# Reshaping an antibody against ribosomal protein eL31

The starting design was an antibody Fv, modelled against the large ribosomal subunit protein eL31 from the TACK group of archaea.

Target: MKDKGKEKSREVELTIPLKIARRKKPSWKRSEKAVKFLREFVMKNFKGYEVKIAPEVSNYIWSRGNENPPRKIKVTVIPDEEDKTALVKLPESD

Starting design: VH: EVQLQQSGAELVKPGASVKLSCTASGFTFKYQFFHWVKQRPEQGLEWIGRIFSKFGQTKYDPKFQGKATITADTSSNTAYLQLSSLTSEDTAVYYCARGNNAYYWGQGTTLTVSS VL: DIVLTQSQKFMSTSVGDRVSVTCKASQNVGKYLAWYQQKPGQSPKALIYSASKRASGVPDRFTGSGSGTDFTLTISNVQSEDLAEYFCQQSYSSPDTFGGGTKLEIK

A model of the two together, with the target as the first chain:
């Protein structure tokens, strides 16, 4: 089904720069560091939430290997105050 | 445990604007969805819109686009609903609520629009 | 907009009975369905969220069931204090929408 149910009333969209993960790091760890930076960014901006990164996000960051993460990533963050979790996923597309 | 304290009842004339407030007594105001809901006798509950307090991102029911403006001030732990160009159709009880999967409601603010 | 239909506007029951309030969504809302109780003169109070999870402090006699489009709030061993109006609400898609309500009367 192409039209997935969308939690649009609860979404927060962010564009997170990952360019910093390419600096001051061994080149073969850039994608690993980019995912770590993403997690830390969301943790700091959604204080009190356990960050859960959907596999699609990690896969996207790693999609060109361990040395070529994207310079920035647009994500959708869905905080759930009752579970105290913040799900990070890629924005919906067809 | 967060309690929501809403501003007092308002009596206003048609054509005016009003700004209703909702103050949270809790430490997590910055990281929550705050909703505004209109209730009229015999017409049930209507969602106006919501704001995510940390980033100020809003969504509105299209019916209230242009009528309602939702804001939040994280320094005062207060969410606001501004209603413009008031008519008798805006006479209602207005609730603020916080939450994602469930709403936790304030006590309501009665707005009466009367000539 | 997702329309939530509560087909019974009024229900009458007796203390000790079991009653079920239904809510039908115009499209699949998954489990993003909550139930609220509103007593006369009061603001709504959360009963059920995520279709079947009981909110804090809500007695065991309130249970929620269903997913997708058909949802039920069941009140077992009805008590006199359960005299209220009951609303369903979906948070699956913007705008959030509410059912029209079901008023429960105790004979």

Binder residues carry a VH or VL label and are numbered sequentially along each chain, not by an antibody scheme. Residues without a label belong to the target.

VH F33, VH F52 and VH F55 gathered on a nonpolar patch formed by V12, L14, F46 and P79, and VH Y31 lay along N45 to Y49. VH R50, VH N100 and VL D96 made polar contacts with the loop from S9 to E11, while CDR-H3 also met the acidic stretch from D80 to E82.

Every structure and outcome here came from a prediction, and none from an experiment. Each step mutated the working design, the best one so far, and was judged against it.

## Step 1: VH F52M

VH F52, in CDR-H2, rested against V12, F46 and P79. Our model suggested that methionine here hindered recognition of the target. The variant had no reliable pose and was dropped. Methionine is hydrophobic, but a flexible chain probably covered this patch less well than a flat ring.

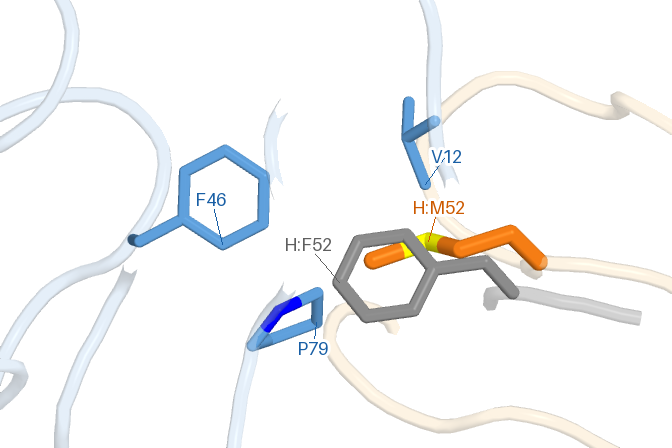
VH F52M beside V12, F46 and P79, with the old side chain gray, the new one orange and target residues blue. Each close-up shows one of several predicted models, with close polar atoms joined by dashes; the text counts only contacts that most of the models share.

## Step 2: VH F52I and VH K59E

The same phenylalanine became isoleucine, and VH K59, which only grazed K8 and S9, became glutamate. Predicted affinity was lower, and we kept the starting design. No dependable structure emerged. Losing the ring may again have mattered, though the charge reversal could have contributed.

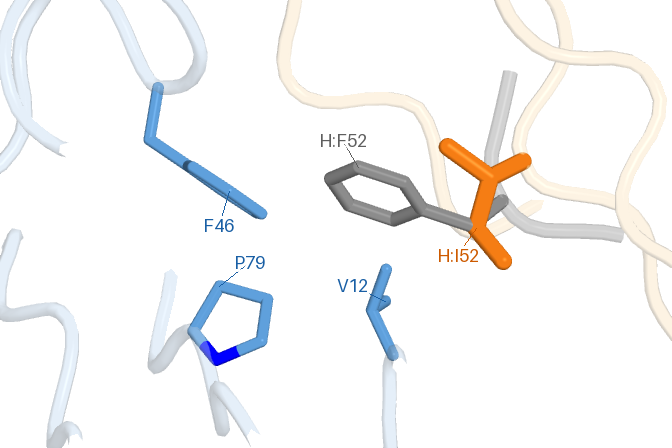
VH F52I with V12, F46 and P79.

## Step 3: VH N100L and VL S91G

VH N100, in CDR-H3, hydrogen-bonded to R10 and the P79 backbone and lay against D80. VL S91 brushed S9 and R10. With both mutations, modelled binding dropped sharply, so neither was kept. The complex could not be placed with confidence. Leucine is near asparagine in size, but its side chain cannot hydrogen-bond, a plausible handicap in so polar a spot.

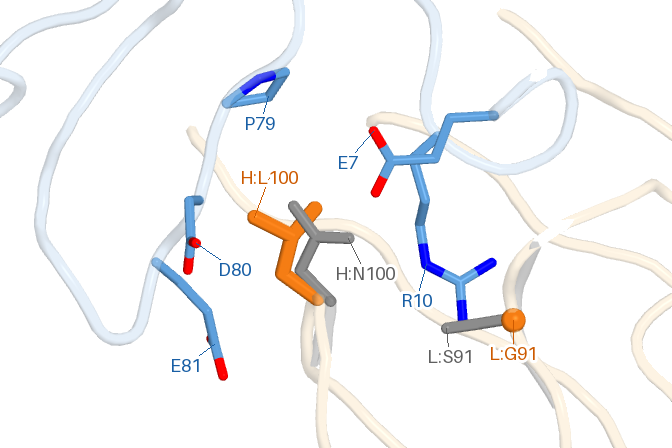
VH N100L and VL S91G near R10, P79 and D80.

## Step 4: VH N100L and VL D96A

That leucine was now paired with a mutation of VL D96, which hydrogen-bonded to S9 and formed a salt bridge with R10. In the prediction, the pair appeared to compromise binding severely, and it was discarded. No pose was trustworthy. R10 would have lost two polar side-chain partners at once, although we could not divide the cost between them.

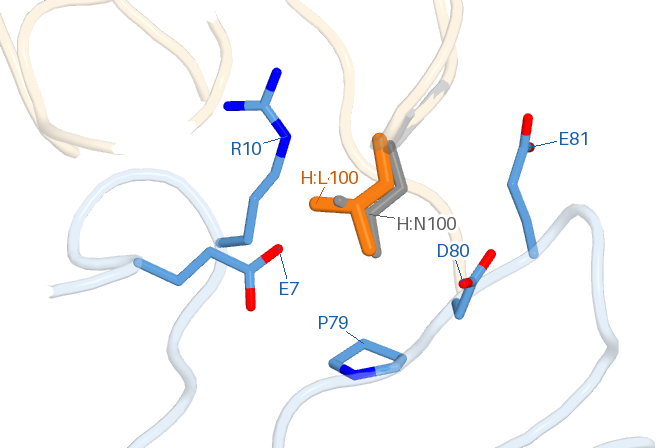
VH N100L near R10, P79 and D80.

## Step 5: VH F52W

Next, the phenylalanine against V12, F46 and P79 became tryptophan. The computed call was that binding went up, and this became the working design.

VH W52 touched the same three residues, while VH N100 lost its packing against D80. The larger ring probably covered the patch more fully. Together with methionine and isoleucine, this suggested that the site wanted a broad aromatic face more than hydrophobicity alone.

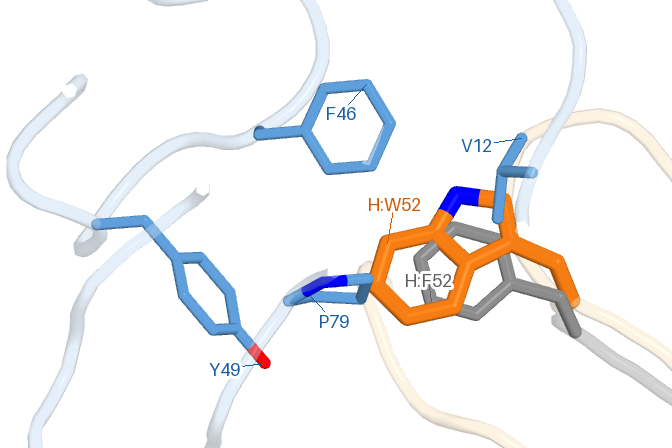
VH F52W with V12, F46, Y49 and P79.

## Step 6: VH Q57E and VH A102F

VH Q57 lay against V12 and E13 and hydrogen-bonded to the E13 backbone. VH A102, in CDR-H3, had no stable contact. The variant's predicted engagement with the target intensified, and both mutations were carried forward.

VH E57 kept the V12 contact and the backbone bond, and VH F102 only skimmed R10. Elsewhere, VH K59 gained a salt bridge with E13 and a contact with S9, and VL Y32 reached E7. VH N100 stopped packing on R10, and VH N101 lost its bond to D80. The benefit may have come from this rearrangement, and neither mutation could be credited alone.

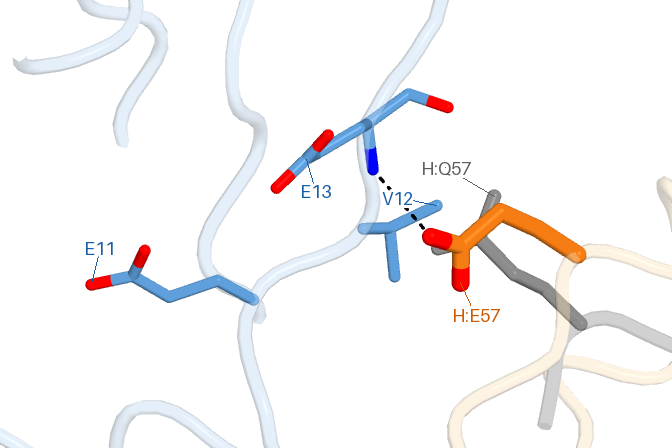
VH Q57E with E11, V12 and E13.

## Step 7: VH Y31L

VH Y31, in CDR-H1, lay across N45, F46 and K47 at the end of a target helix. The model suggested that leucine weakened recognition, so the tyrosine stayed.

VH L31 made no lasting contact. VH W52 also lost P79, VH F55 lost F46 and VH W47 lost S9, despite new contacts around E7 and K8. The tyrosine ring probably helped seat its neighbors on the nonpolar patch.

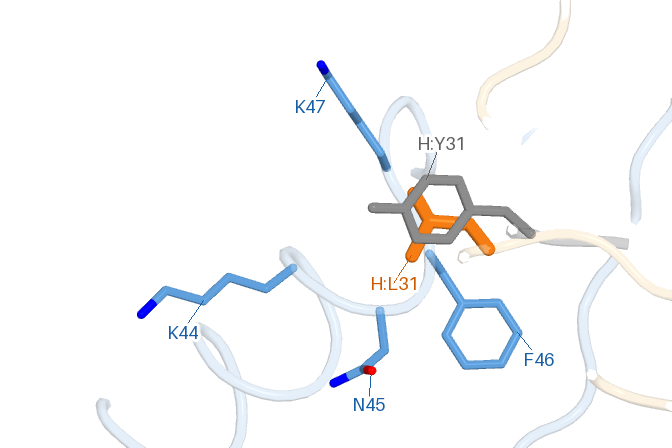
VH Y31L beside N45, F46 and K47.

## Step 8: VH W52R and VL K53H

In the working design, VH W52 covered V12, F46, Y49 and P79, and VL K53, in CDR-L2, formed a salt bridge with E82. The double mutant's predicted affinity was far lower, and it was set aside without a credible pose. Arginine would have put a charge on the nonpolar patch, while mostly neutral histidine would have weakened the salt bridge. Either could have hurt.

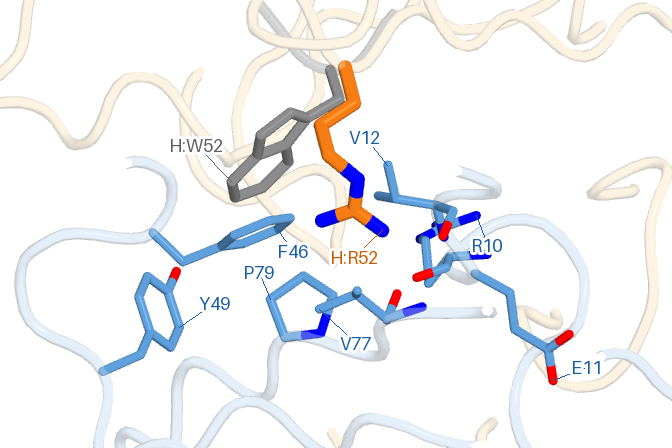
VH W52R with V12, F46, Y49 and P79.

## Step 9: VH F33L

VH F33, in CDR-H1, sat against R10, V12 and P79. With leucine there, computed binding fell steeply, and we retained the phenylalanine.

VH L33 kept only a faint contact with R10. VH K59 traded its E13 salt bridge for a bond to the K8 backbone, and VH N100 packed on R10 again. This single mutation suggested that the ring was needed to span the arginine and the nonpolar patch.

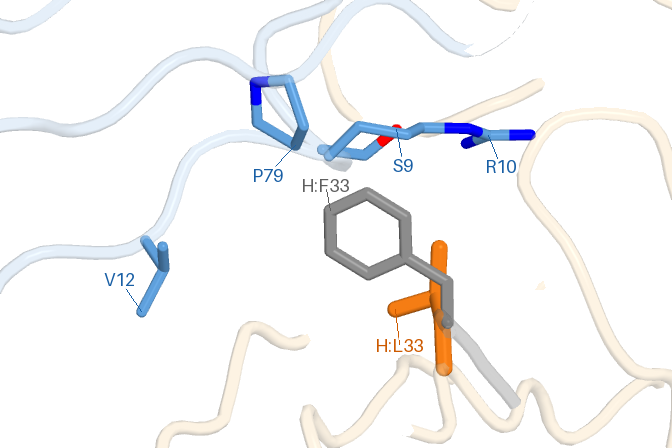
VH F33L with R10, V12 and P79.

## Step 10: VH F33Q and VH E57K

That phenylalanine now became glutamine, and VH E57, which touched V12 and bonded to the E13 backbone, became lysine. The pair appeared to damage modelled binding badly and was not kept. Its placement was uncertain. A polar amide seemed a poor match for V12 and P79, but the charge reversal was not tested separately.

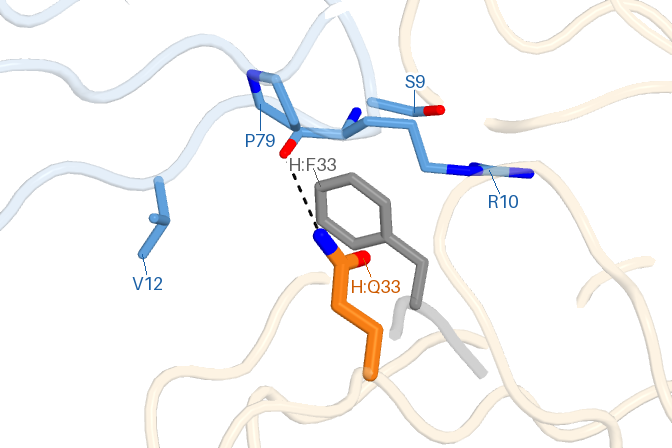
VH F33Q with R10, V12 and P79.

## Step 11: VH F33V and VH Y103W

Valine replaced the ring against R10, V12 and P79, and tryptophan replaced VH Y103, which just reached E81. The prediction was that binding went far down, leaving the working design unchanged. There was no convincing pose to inspect. Valine is shorter than leucine, so insufficient reach was a likely cause, with the tryptophan's part unknown.

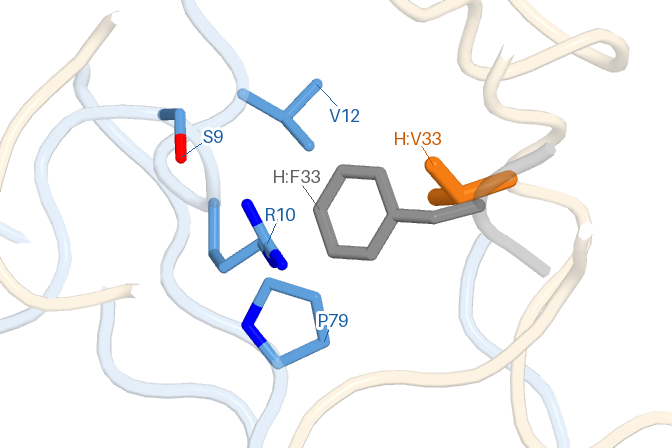
VH F33V with R10, V12 and P79.

## Step 12: VH R50D and VL Y49I

VH R50, in CDR-H2, hydrogen-bonded to the backbone of S9 and E11. VL Y49, in the framework, had rested on E82. Predicted engagement faded markedly, and both mutations were dropped. The model found no secure arrangement. Aspartate is short and cannot donate hydrogen bonds to backbone carbonyls as arginine can, though the lost tyrosine may also have counted.

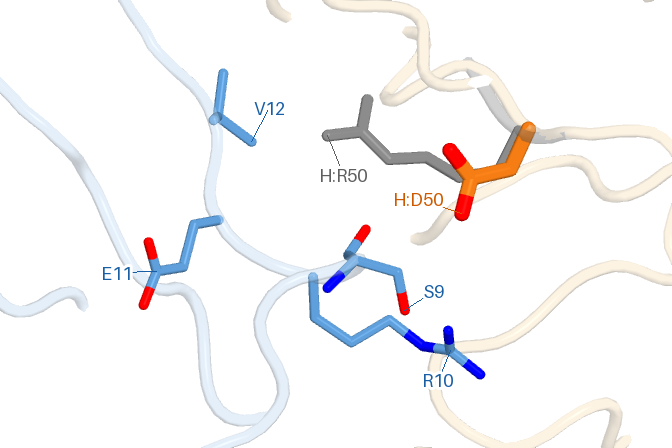
VH R50D beside S9, R10 and E11.

## Step 13: VH N100S

By now VH N100 used its backbone to bond to R10 and E81, packed against E81, and still hydrogen-bonded to the P79 backbone. Our model suggested that serine greatly hindered recognition, so asparagine stayed.

The pose was again unreliable, but this time only one residue had changed. Serine is polar yet shorter, while the leucine tried earlier had size without polarity. The position probably needed both the reach and the hydrogen bonding of the amide.

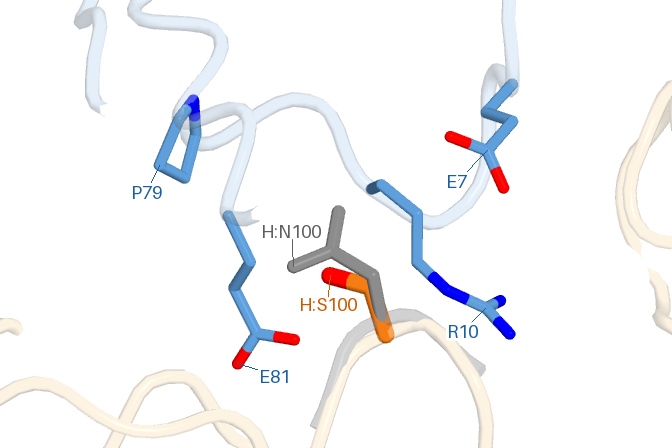
VH N100S with R10, P79 and E81.

## Step 14: VH K54R and VH F55V

In CDR-H2, VH K54 made slight contact with N45, and VH F55 leaned on L14, F41, N45 and F46. The variant's predicted affinity was higher, and it became the working design.

VH R54 packed against N45, although it came close to the like-charged K44. VH V55 kept only L14 and N45. Meanwhile VH F29 gained contacts with Y49 and E81, and VH Y31 made a backbone hydrogen bond to Y49. A smaller residue may have let CDR-H1 settle closer, but the arginine could equally have been responsible.

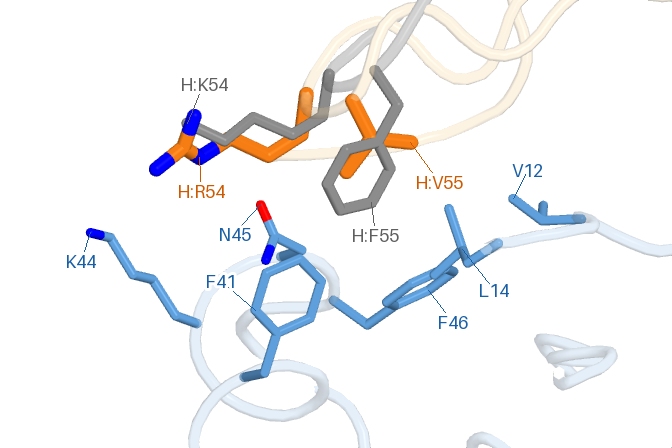
VH F55V and VH K54R with L14, F41, K44, N45 and F46.

## Step 15: VL Y92S

VL Y92, in CDR-L3, hydrogen-bonded to D3 and lay against K6. Given serine, modelled binding stayed about level, and the mutation was not adopted.

VL S92 bonded to the backbone of K6 and, through its own backbone, to that of K8, while VL Y32 picked up K6. The target's N-terminal segment seemed able to swap one set of contacts for another.

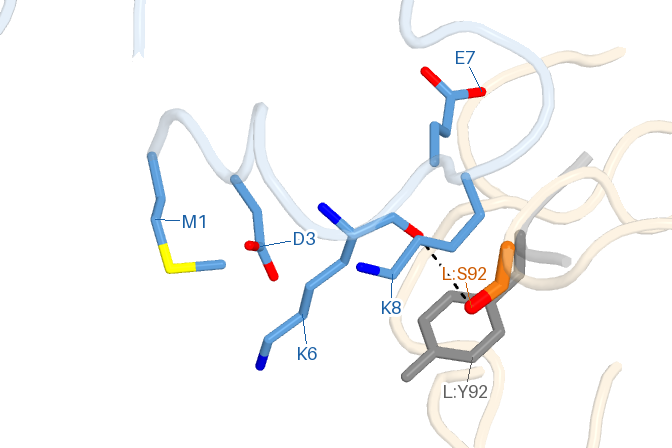
VL Y92S with D3, K6 and K8.

## Step 16: VH H35Q and VL S93Y

VH H35, in CDR-H1, packed against R10, and VL S93, in CDR-L3, lightly touched E7. The pair appeared roughly neutral for predicted binding, so the working design stood.

VH Q35 hydrogen-bonded to R10, VL Y93 lay against K6 and K8, and VL Y92 gained a backbone bond with S9. VH F29, however, lost Y49. The gains and the loss may have cancelled.

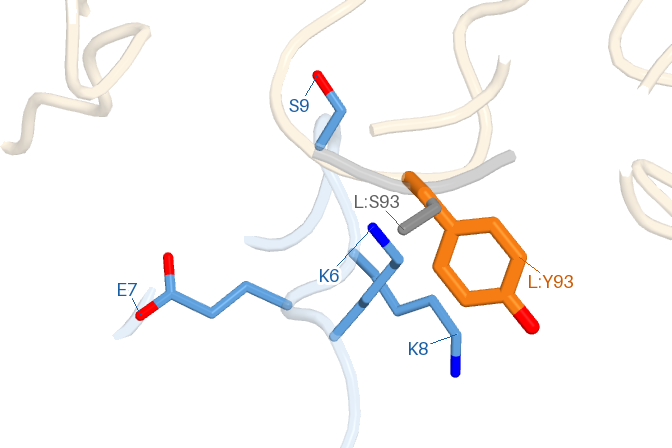
VL S93Y with K6, E7, K8 and S9.

## Step 17: VH F33Y and VH G99W

VH F33, against R10, V12 and P79, gained a hydroxyl. VH G99, which grazed R10 and E81 from CDR-H3, became tryptophan. The computed call was that binding went sharply down, and the variant, which had no well-defined pose, was discarded. Tryptophan may have crowded the loop, or the hydroxyl may have fitted badly, so this did not rule out tyrosine alone.

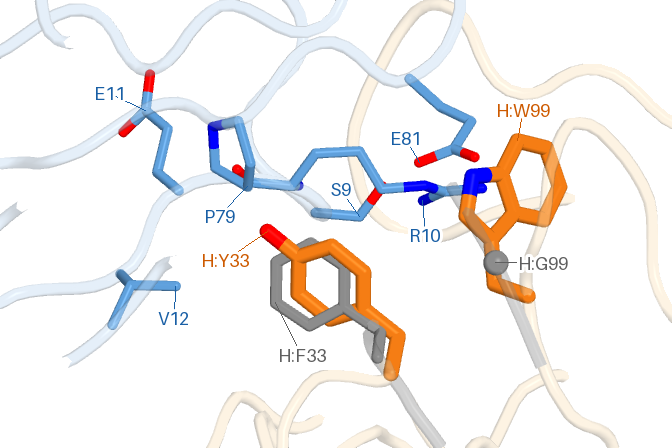
VH F33Y and VH G99W with R10, V12, P79 and E81.

## The final design

The best design came from step 14 and carried five VH mutations: F52W, K54R, F55V, Q57E and A102F. Its predicted binding was far better than the start's, and its interface was modelled with confidence.

Final design: VH: EVQLQQSGAELVKPGASVKLSCTASGFTFKYQFFHWVKQRPEQGLEWIGRIWSRVGETKYDPKFQGKATITADTSSNTAYLQLSSLTSEDTAVYYCARGNNFYYWGQGTTLTVSS VL: DIVLTQSQKFMSTSVGDRVSVTCKASQNVGKYLAWYQQKPGQSPKALIYSASKRASGVPDRFTGSGSGTDFTLTISNVQSEDLAEYFCQQSYSSPDTFGGGTKLEIK

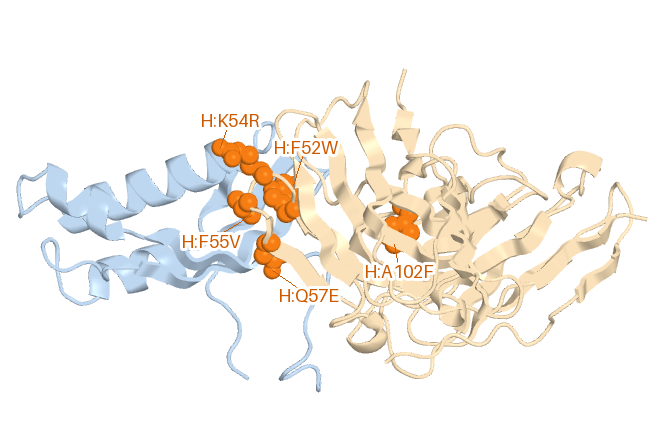
The whole final complex, with the target pale blue, the binder pale orange and side chains that differ from the start as orange spheres.

## What the target wanted

The predictions favored aromatic rings on and around the patch of V12, F46 and P79: tryptophan at VH 52, phenylalanine at VH 33 and tyrosine at VH 31. Every variant that removed one of these rings fared worse. At the patch's edge, a small valine at VH 55 served when accompanied by VH R54.

Beside that patch, they favored precise polar contacts, most clearly asparagine at VH 100, between R10 and P79. VH R50 on the S9 and E11 backbone, VL D96 against R10 and VL K53 against E82 also looked worth keeping, although each was changed only in a pair. So did VH K59, which reached E7 and E13 in the final design.

The predictions argued against aliphatic or charged replacements for the central rings, against shortening VH N100 or making it nonpolar, and, less certainly, against bulk at VH 99. Reworking CDR-L3 against the target's N-terminal segment changed the contacts but brought no predicted gain.